Interviewer: One tyrosine stands out at this site, with several binder side chains gathered around it. It belongs to our target, a bacterial SMI1/KNR4 family protein: MPFAQTGAGDHYCFFASGQHDGEMPVVLLWHDQDEARYLAKNLQDFIFHMLLNSMADQDTYNEVSDGEFREQLEKTMLTHARYLTPEQAQVLQTLLSRDIIDYEVALPKGRREAHRGLLTDTELASLRDELIPYDKFDHCFAYSTAS

The starting design is a 71-residue minibinder: GKKTIKELEKEVKETAQEYEKNGGSLDTKLLLSSKYFDILFEALKNYSPSEVREVIEMASFFSPEFLFGRN

The two are predicted to dock like this:
Amino acid sequence: MPFAQTGAGDHYCFFASGQHDGEMPVVLLWHDQDEARYLAKNLQDFIFHMLLNSMADQDTYNEVSDGEFREQLEKTMLTHARYLTPEQAQVLQTLLSRDIIDYEVALPKGRREAHRGLLTDTELASLRDELIPYDKFDHCFAYSTAS
Amino acid sequence: GKKTIKELEKEVKETAQEYEKNGGSLDTKLLLSSKYFDILFEALKNYSPSEVREVIEMASFFSPEFLFGRN
């Protein structure tokens, strides 16, 4: 059941059929495919995951300055930290104290892509796996929202 | 307190109307995003998947691309 979308028209969905131990998972449904991908075991972990992703990628906010990026993240924490566990909130607050860095993401065929953020994609993956472990994360399956 | 589906529908409509009136400032976008999450958590806590779907369908007007104040 779609509850949000991206600028590209992909959908964040609650996946009722994937419920386990009372947890309603969040999946991403791609707008041009009948395929979904697991993102988080529940809505709370989804919020942490999305905030962590935003901190690693200044392009999340589409053409913002360094100052605007930091302001957006700080205000987002002020309004959304209450949905997080104390440990999750503390990790994100610690990240906010860092300088913005440039880093590169390795792409297929030896390509590299430049990014800016408060942490690298490698550190992001490590924190995600530590703080919101989910054995189904990034698993793909056939899914249709065709109404 | 447990909100009824009718109360949740009213909150969704009010949130969507507030966004239409005030959409554009960062503070407004973040307020609407947090109100939407409050509604989702309340619905998920208390209701069946079909009832949660009803609540989300009422929210279709304020576009979920504005989660976390994003453009």

How do they meet?

Designer: All structures and outcomes here are computed, not measured. The binder's second helix lies against that tyrosine, Y83, and the target's L43, I47 and H80. Its third and fourth helices reach the target's N-terminal strand. Substitutions are always in the binder, and the residues they touch are the target's.

Interviewer: Begin with P64I/F68L, in the fourth helix. P64 grazes F3, A4 and Q5; F68 contacts I47, M50, L51, T76 and H80. Is this candidate at least as good as the start?

Designer: Yes, it is predicted to surpass it, and becomes the running best. I64 makes a backbone hydrogen bond with Q5 and meets T6 and Y12, while L68 keeps M50, L51 and H80. The added grip around the strand may outweigh the lost ring.

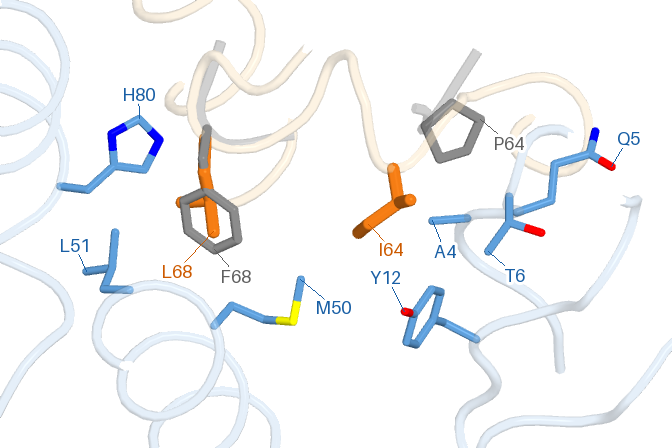
P64I/F68L near target Q5, Y12 and M50, with old side chains gray, new ones orange and target residues blue. Only one of the repeated predictions is pictured each time, with dashes for its possible hydrogen bonds; the text counts only contacts that most of the models share.

Interviewer: Evaluate L40Y/S63L/L68N against the running best. L40 touches F3, F14 and L43, S63 skims Q5, and L68 touches M50, L51 and H80.

Designer: It probably underperforms. The binder shifts, Y40 hydrogen-bonds to F3's backbone, L63 meets Q5, and N68 bonds to Y12. These apparently cannot replace nonpolar contact with L43 and L51.

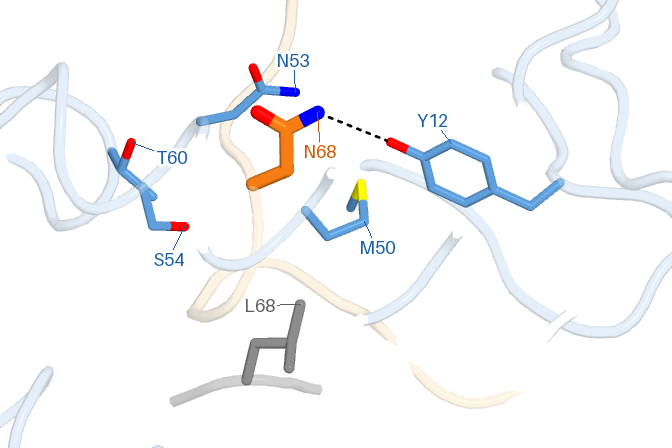
L68N near target Y12 and M50, with the old binder overlaid on the new pose.

Interviewer: Will L30W/L68I/R70F bind worse? L30 lies along K75, T76, T79 and H80, L68 against M50, L51 and H80, and R70 against M50 and T60.

Designer: Yes, worse in the prediction. F70 reaches Y12, F46 and M50, but W30 and I68 each cover less. The binder's N71 also loses its hydrogen bonds, perhaps loosening the tail.

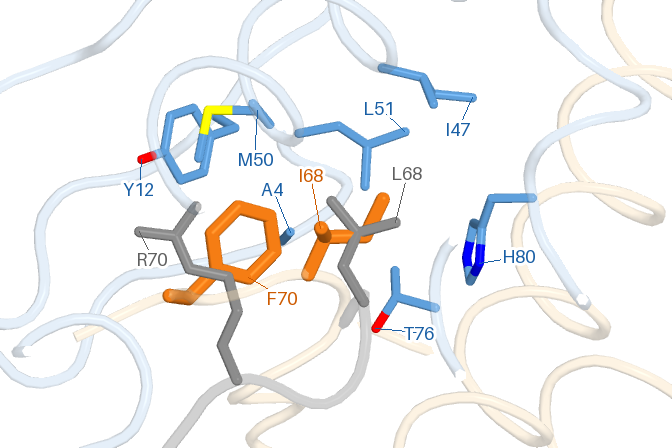
L68I/R70F near target Y12, M50, L51 and H80.

Interviewer: Does F37L/F62P/L68F lose affinity? F37 touches L43, I47, H80 and Y83, loop residue F62 bonds to Q5's backbone, and L68 sits as before.

Designer: No, it gains predicted affinity and becomes the running best. L37 gives up only L43, P62 keeps the bond, and the restored F68 regains I47. Proline may steady the loop while phenylalanine fills the hydrophobic patch, though their contributions cannot be separated.

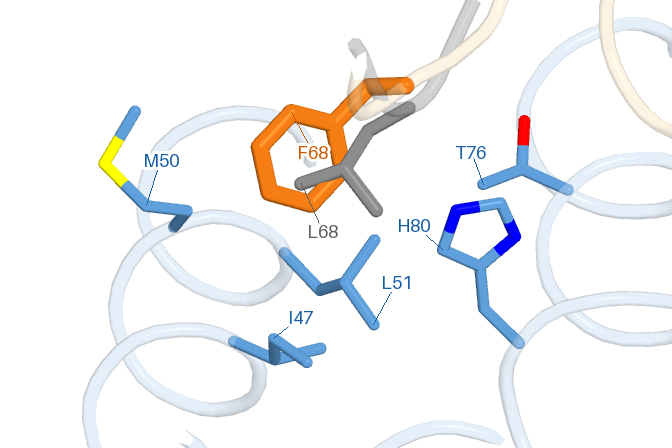
L68F among target I47, M50, L51 and H80.

Interviewer: Is V52I/S60P/F61P better, worse or equivalent? V52 touches M1, S60 brushes Q5, and F61 meets P2 and bonds to Q5.

Designer: Equivalent in the prediction, so it is not kept. I52 retains M1, P60 makes no lasting contact, and P61 adds F3 and A4. The Q5 bond uses the binder's backbone, which may explain the tolerance.

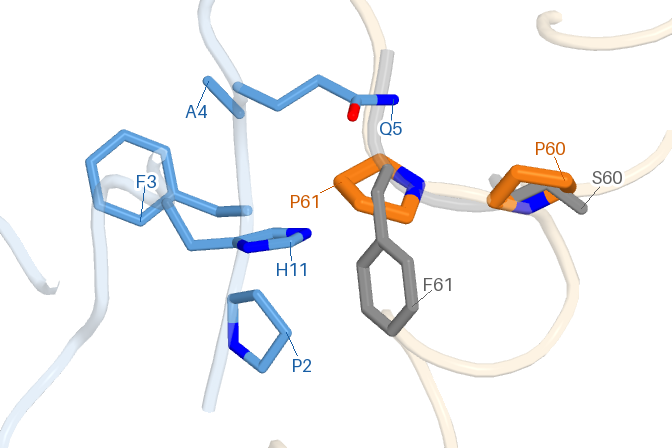
S60P/F61P beside target P2, F3, A4 and Q5.

Interviewer: I need to at least match the running best. Does L26A/P49K clear that bar? L26 rests on Q72 and K75; P49, in the third helix, on M1, A16 and M24.

Designer: No, it is predicted to fall far short. A26 hardly reaches Q72, and K49 finds no stable partner. Losing packing at two separate spots is the likely cost.

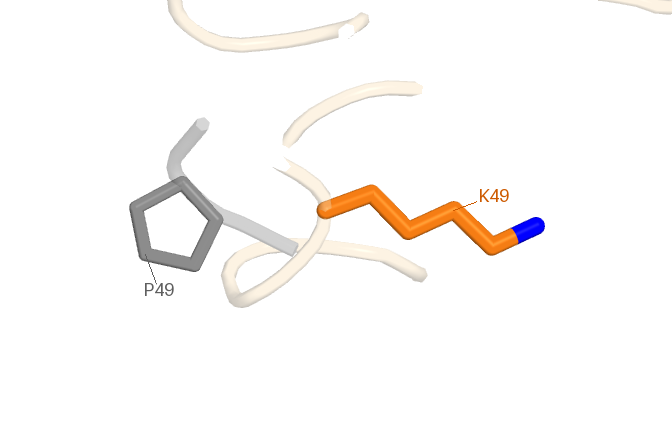
P49K, with the old binder overlaid on the new pose and no target residue close enough to draw.

Interviewer: How does L37M/F68Y compare? L37 contacts I47, H80 and Y83; F68 contacts I47, M50, L51 and H80.

Designer: It probably underperforms. M37 trades H80 for L43, and Y68 touches only Y12 and M50. The added hydroxyl may be unwelcome among I47 and L51.

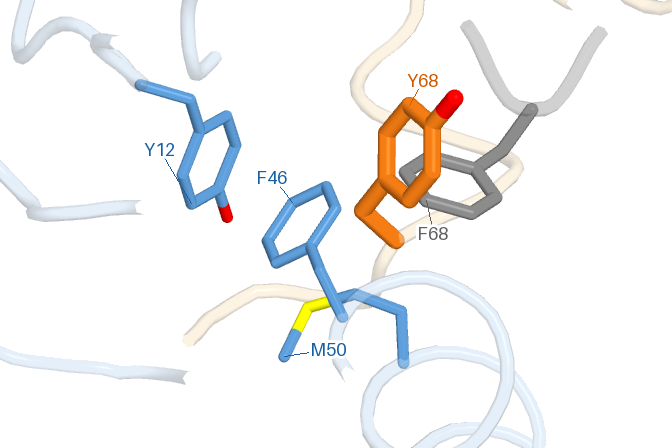
F68Y near target Y12, F46 and M50, with the old binder overlaid on the new pose.

Interviewer: Will V52N/S63E bind worse? V52 leans on M1, and S63 grazes A4 and Q5.

Designer: Yes, far worse, as modelled. Neither new residue holds a contact, the pose moves, and the binder's P49 leaves M1 and A16. Asparagine may suit methionine poorly, but such modest original contacts hardly explain so large a drop.

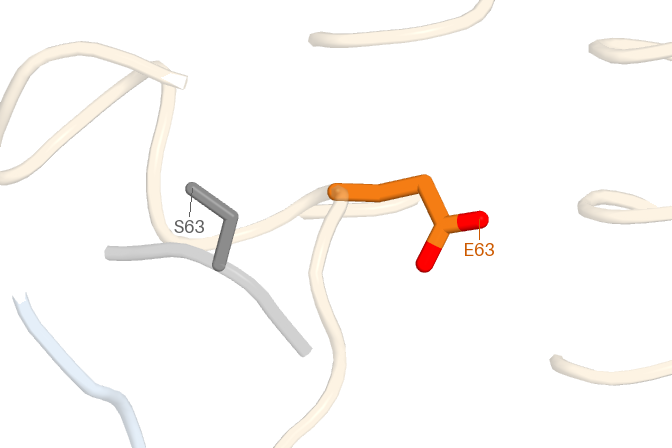
S63E, with the old binder overlaid on the new pose and no target residue within drawing range.

Interviewer: Does I64S/F68Y lose affinity? I64 now touches A4, Q5, Y12, F46 and M50, while F68 occupies the patch around I47 and L51.

Designer: Yes, predicted affinity is lost. S64 hydrogen-bonds to Q5's backbone but loses the packing, and Y68 has no settled contact. A hydrogen bond alone seems a poor exchange for buried nonpolar surface.

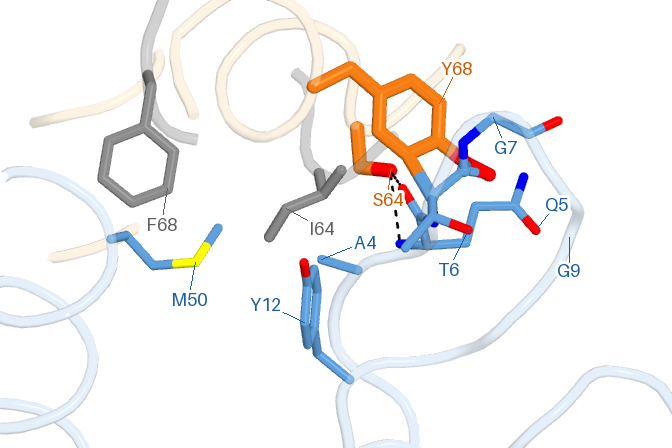
I64S/F68Y near target Q5, Y12 and M50.

Interviewer: Evaluate F41L/L44R, in the second helix: better, worse or equivalent? F41 spans L43, Q44, I47 and Y83; L44 covers F14, M24 and L43.

Designer: A worse predicted binder. L41 misses I47, and R44 bonds to G22's backbone but leaves F14 and L43. A smaller side chain and a charged one probably cover this greasy surface less well.

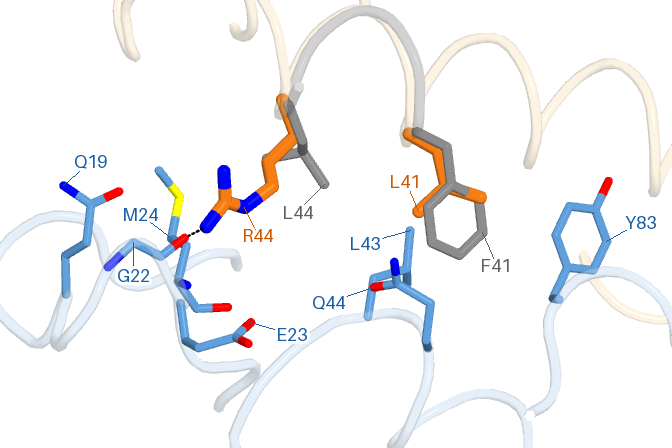
F41L/L44R near target G22, M24, L43 and Y83.

Interviewer: Does L37R/L44M at least match the running best? L37 sits against I47, H80 and Y83, and L44 against F14, M24 and L43.

Designer: No, the prediction puts it far below. R37 bonds to H80 and T79's backbone but abandons I47, while M44 loses M24. Burying a charge may cost more than those bonds repay.

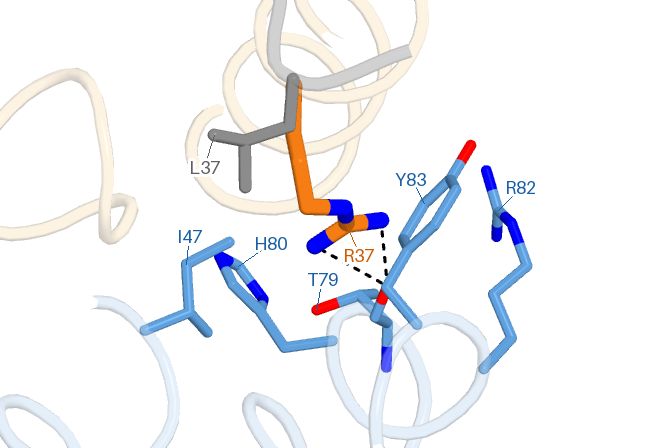
L37R among target I47, T79, H80 and Y83.

Interviewer: Assess L37A/I64L/F68T. L37 and F68 share I47 and H80, while I64 bridges the strand to F46 and M50.

Designer: It probably underperforms. In a shifted pose, A37 touches only Y83, L64 keeps just its Q5 backbone bond, and T68 meets T60. The hydrophobic centre appears underfilled.

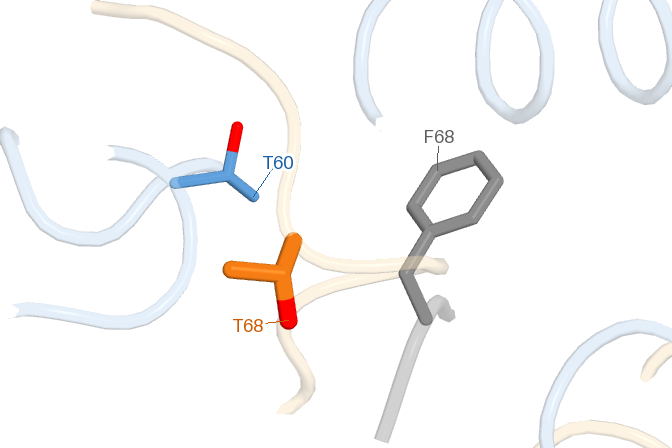
F68T near target T60, with the old binder overlaid on the new pose.

Interviewer: Will D38W/L44I/P62E bind worse? D38 forms a salt bridge with R82 and bonds to Y83, L44 covers F14, M24 and L43, and P62 bonds to Q5.

Designer: No, about equally in the prediction, so the running best stays. W38 lies against R82 and Y83, I44 keeps F14 and M24, and E62 meets P2 and F3, with backbone bonds to Q5 and H11. These contacts may offset the lost salt bridge.

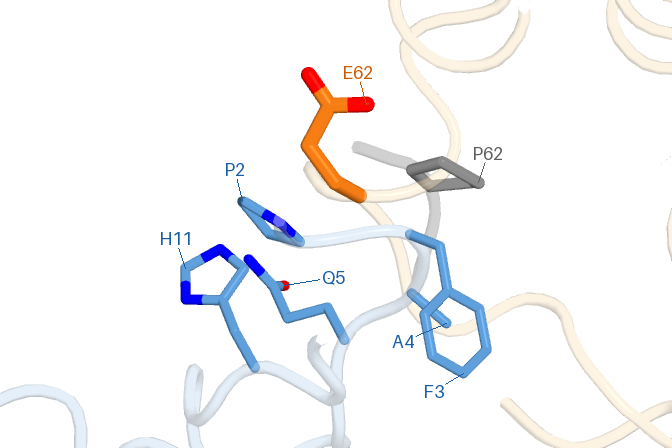
P62E beside target P2, F3, Q5 and H11.

Interviewer: Does L30I/L37Y/L44F lose affinity? L30 touches K75, T76 and T79, L37 the patch by Y83, and L44 the patch by F14.

Designer: Yes, much predicted affinity is lost. I30 drops T76 and F44 drops L43, yet Y37 has the same partners as the starting phenylalanine. Burying its hydroxyl could be costly, but the contacts alone do not explain the size.

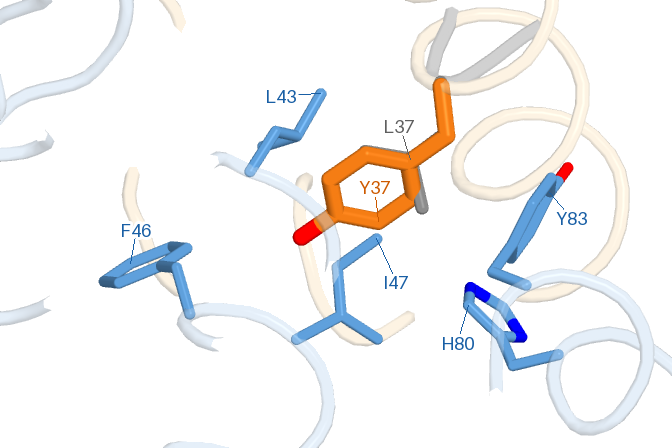
L37Y among target L43, I47, H80 and Y83.

Interviewer: Is L30I/L44I/I64M better, worse or equivalent? Both leucines sit as just described, and I64 touches A4, Q5, Y12, F46 and M50.

Designer: Worse, by prediction. I44 keeps its partners, but I30 again loses T76 and M64 holds only A4. Flexible methionine may fit there less snugly than branched isoleucine.

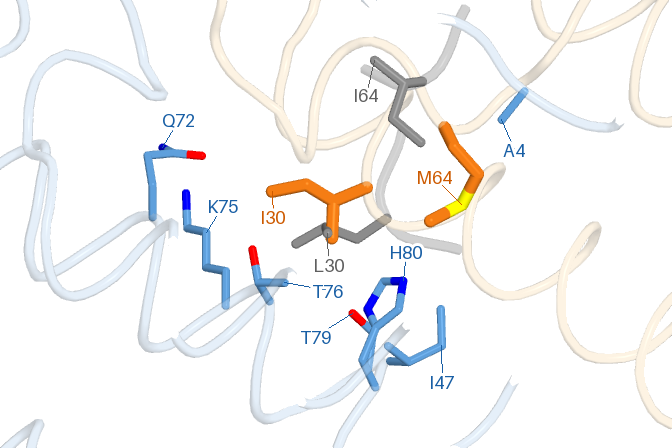
L30I/I64M near target A4, K75, T76 and T79.

Interviewer: Is L37Q/L40K at least as good as the running best? L37 meets I47, H80 and Y83; L40 meets F14 and L43.

Designer: No, it is predicted to fall far short. The binder cannot be placed reliably, so its new contacts are unknown. Polar and charged groups probably disrupt the second helix's hydrophobic face.

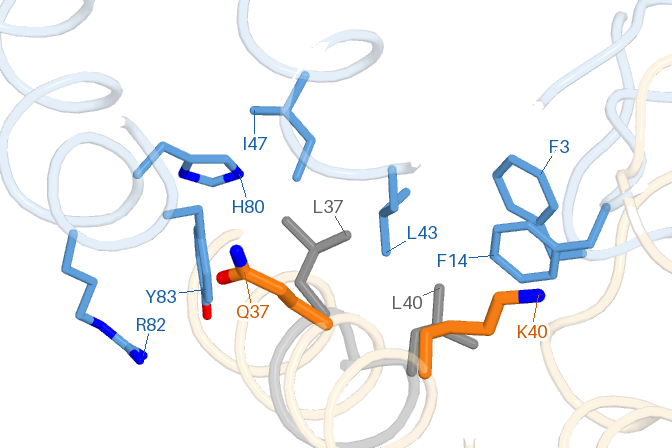
L37Q/L40K overlaid on the earlier design's pose, near target F14, L43, I47 and Y83.

Interviewer: How does Y36M/D38N compare? Y36 hydrogen-bonds to F3's backbone, and D38 engages R82 and Y83.

Designer: It probably underperforms. M36 lacks the hydroxyl and loses contact, while neutral N38 bonds to R82 and Y83 without a salt bridge. The binder's L40 also leaves F14 and L43. Any of these losses could contribute.

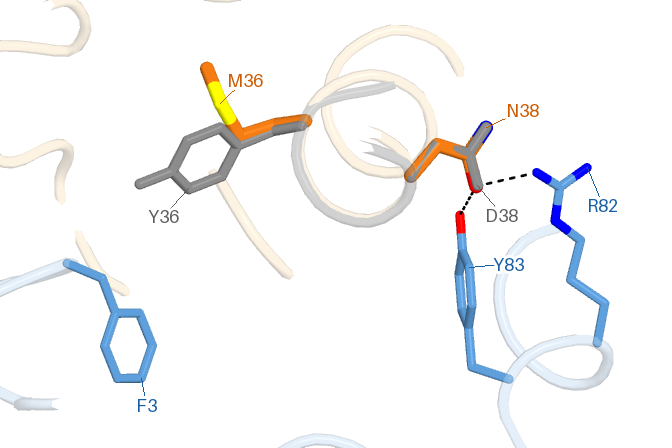
Y36M/D38N near target F3, R82 and Y83.

Interviewer: Which design comes out best?

Designer: The predictions favor the one carrying F37L/F62P/P64I relative to the start, with F68 restored: GKKTIKELEKEVKETAQEYEKNGGSLDTKLLLSSKYLDILFEALKNYSPSEVREVIEMASFPSIEFLFGRN

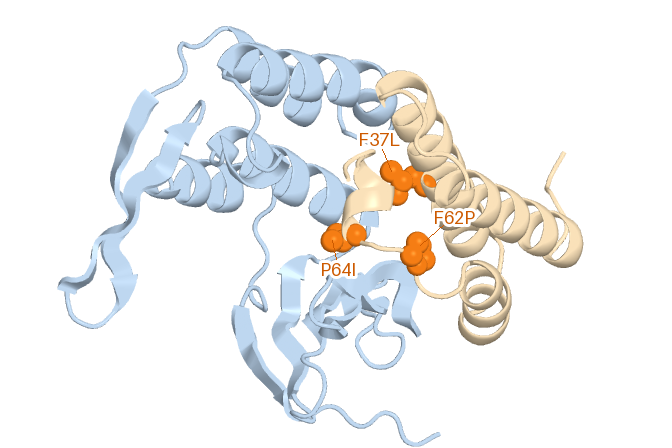
The final complex, with the target pale blue, the binder pale orange and the F37L/F62P/P64I side chains as orange spheres.

Interviewer: What does this target want from a binder?

Designer: Every candidate combines substitutions, so individual preferences are inferences. The predictions favor a nonpolar face of binder L37, L40, F41 and L44 over the target's F14, L43, I47 and Y83. They favor isoleucine at binder position 64, between the strand and M50, and phenylalanine at 68 against I47 and L51, though leucine there also appears in an improved design.

Around that centre, they favor keeping the packing of binder L26, L30, P49 and V52, the hydrogen bond from Y36, and the loop's backbone bonds to target Q5. Binder positions 60 to 62 seem forgiving, and 38 may work through either charge or aromatic packing.

They disfavor polar or charged replacements at the nonpolar positions, tyrosine at 37 or 68, and small side chains in the centre. New hydrogen bonds do not appear to repay the loss of that central packing.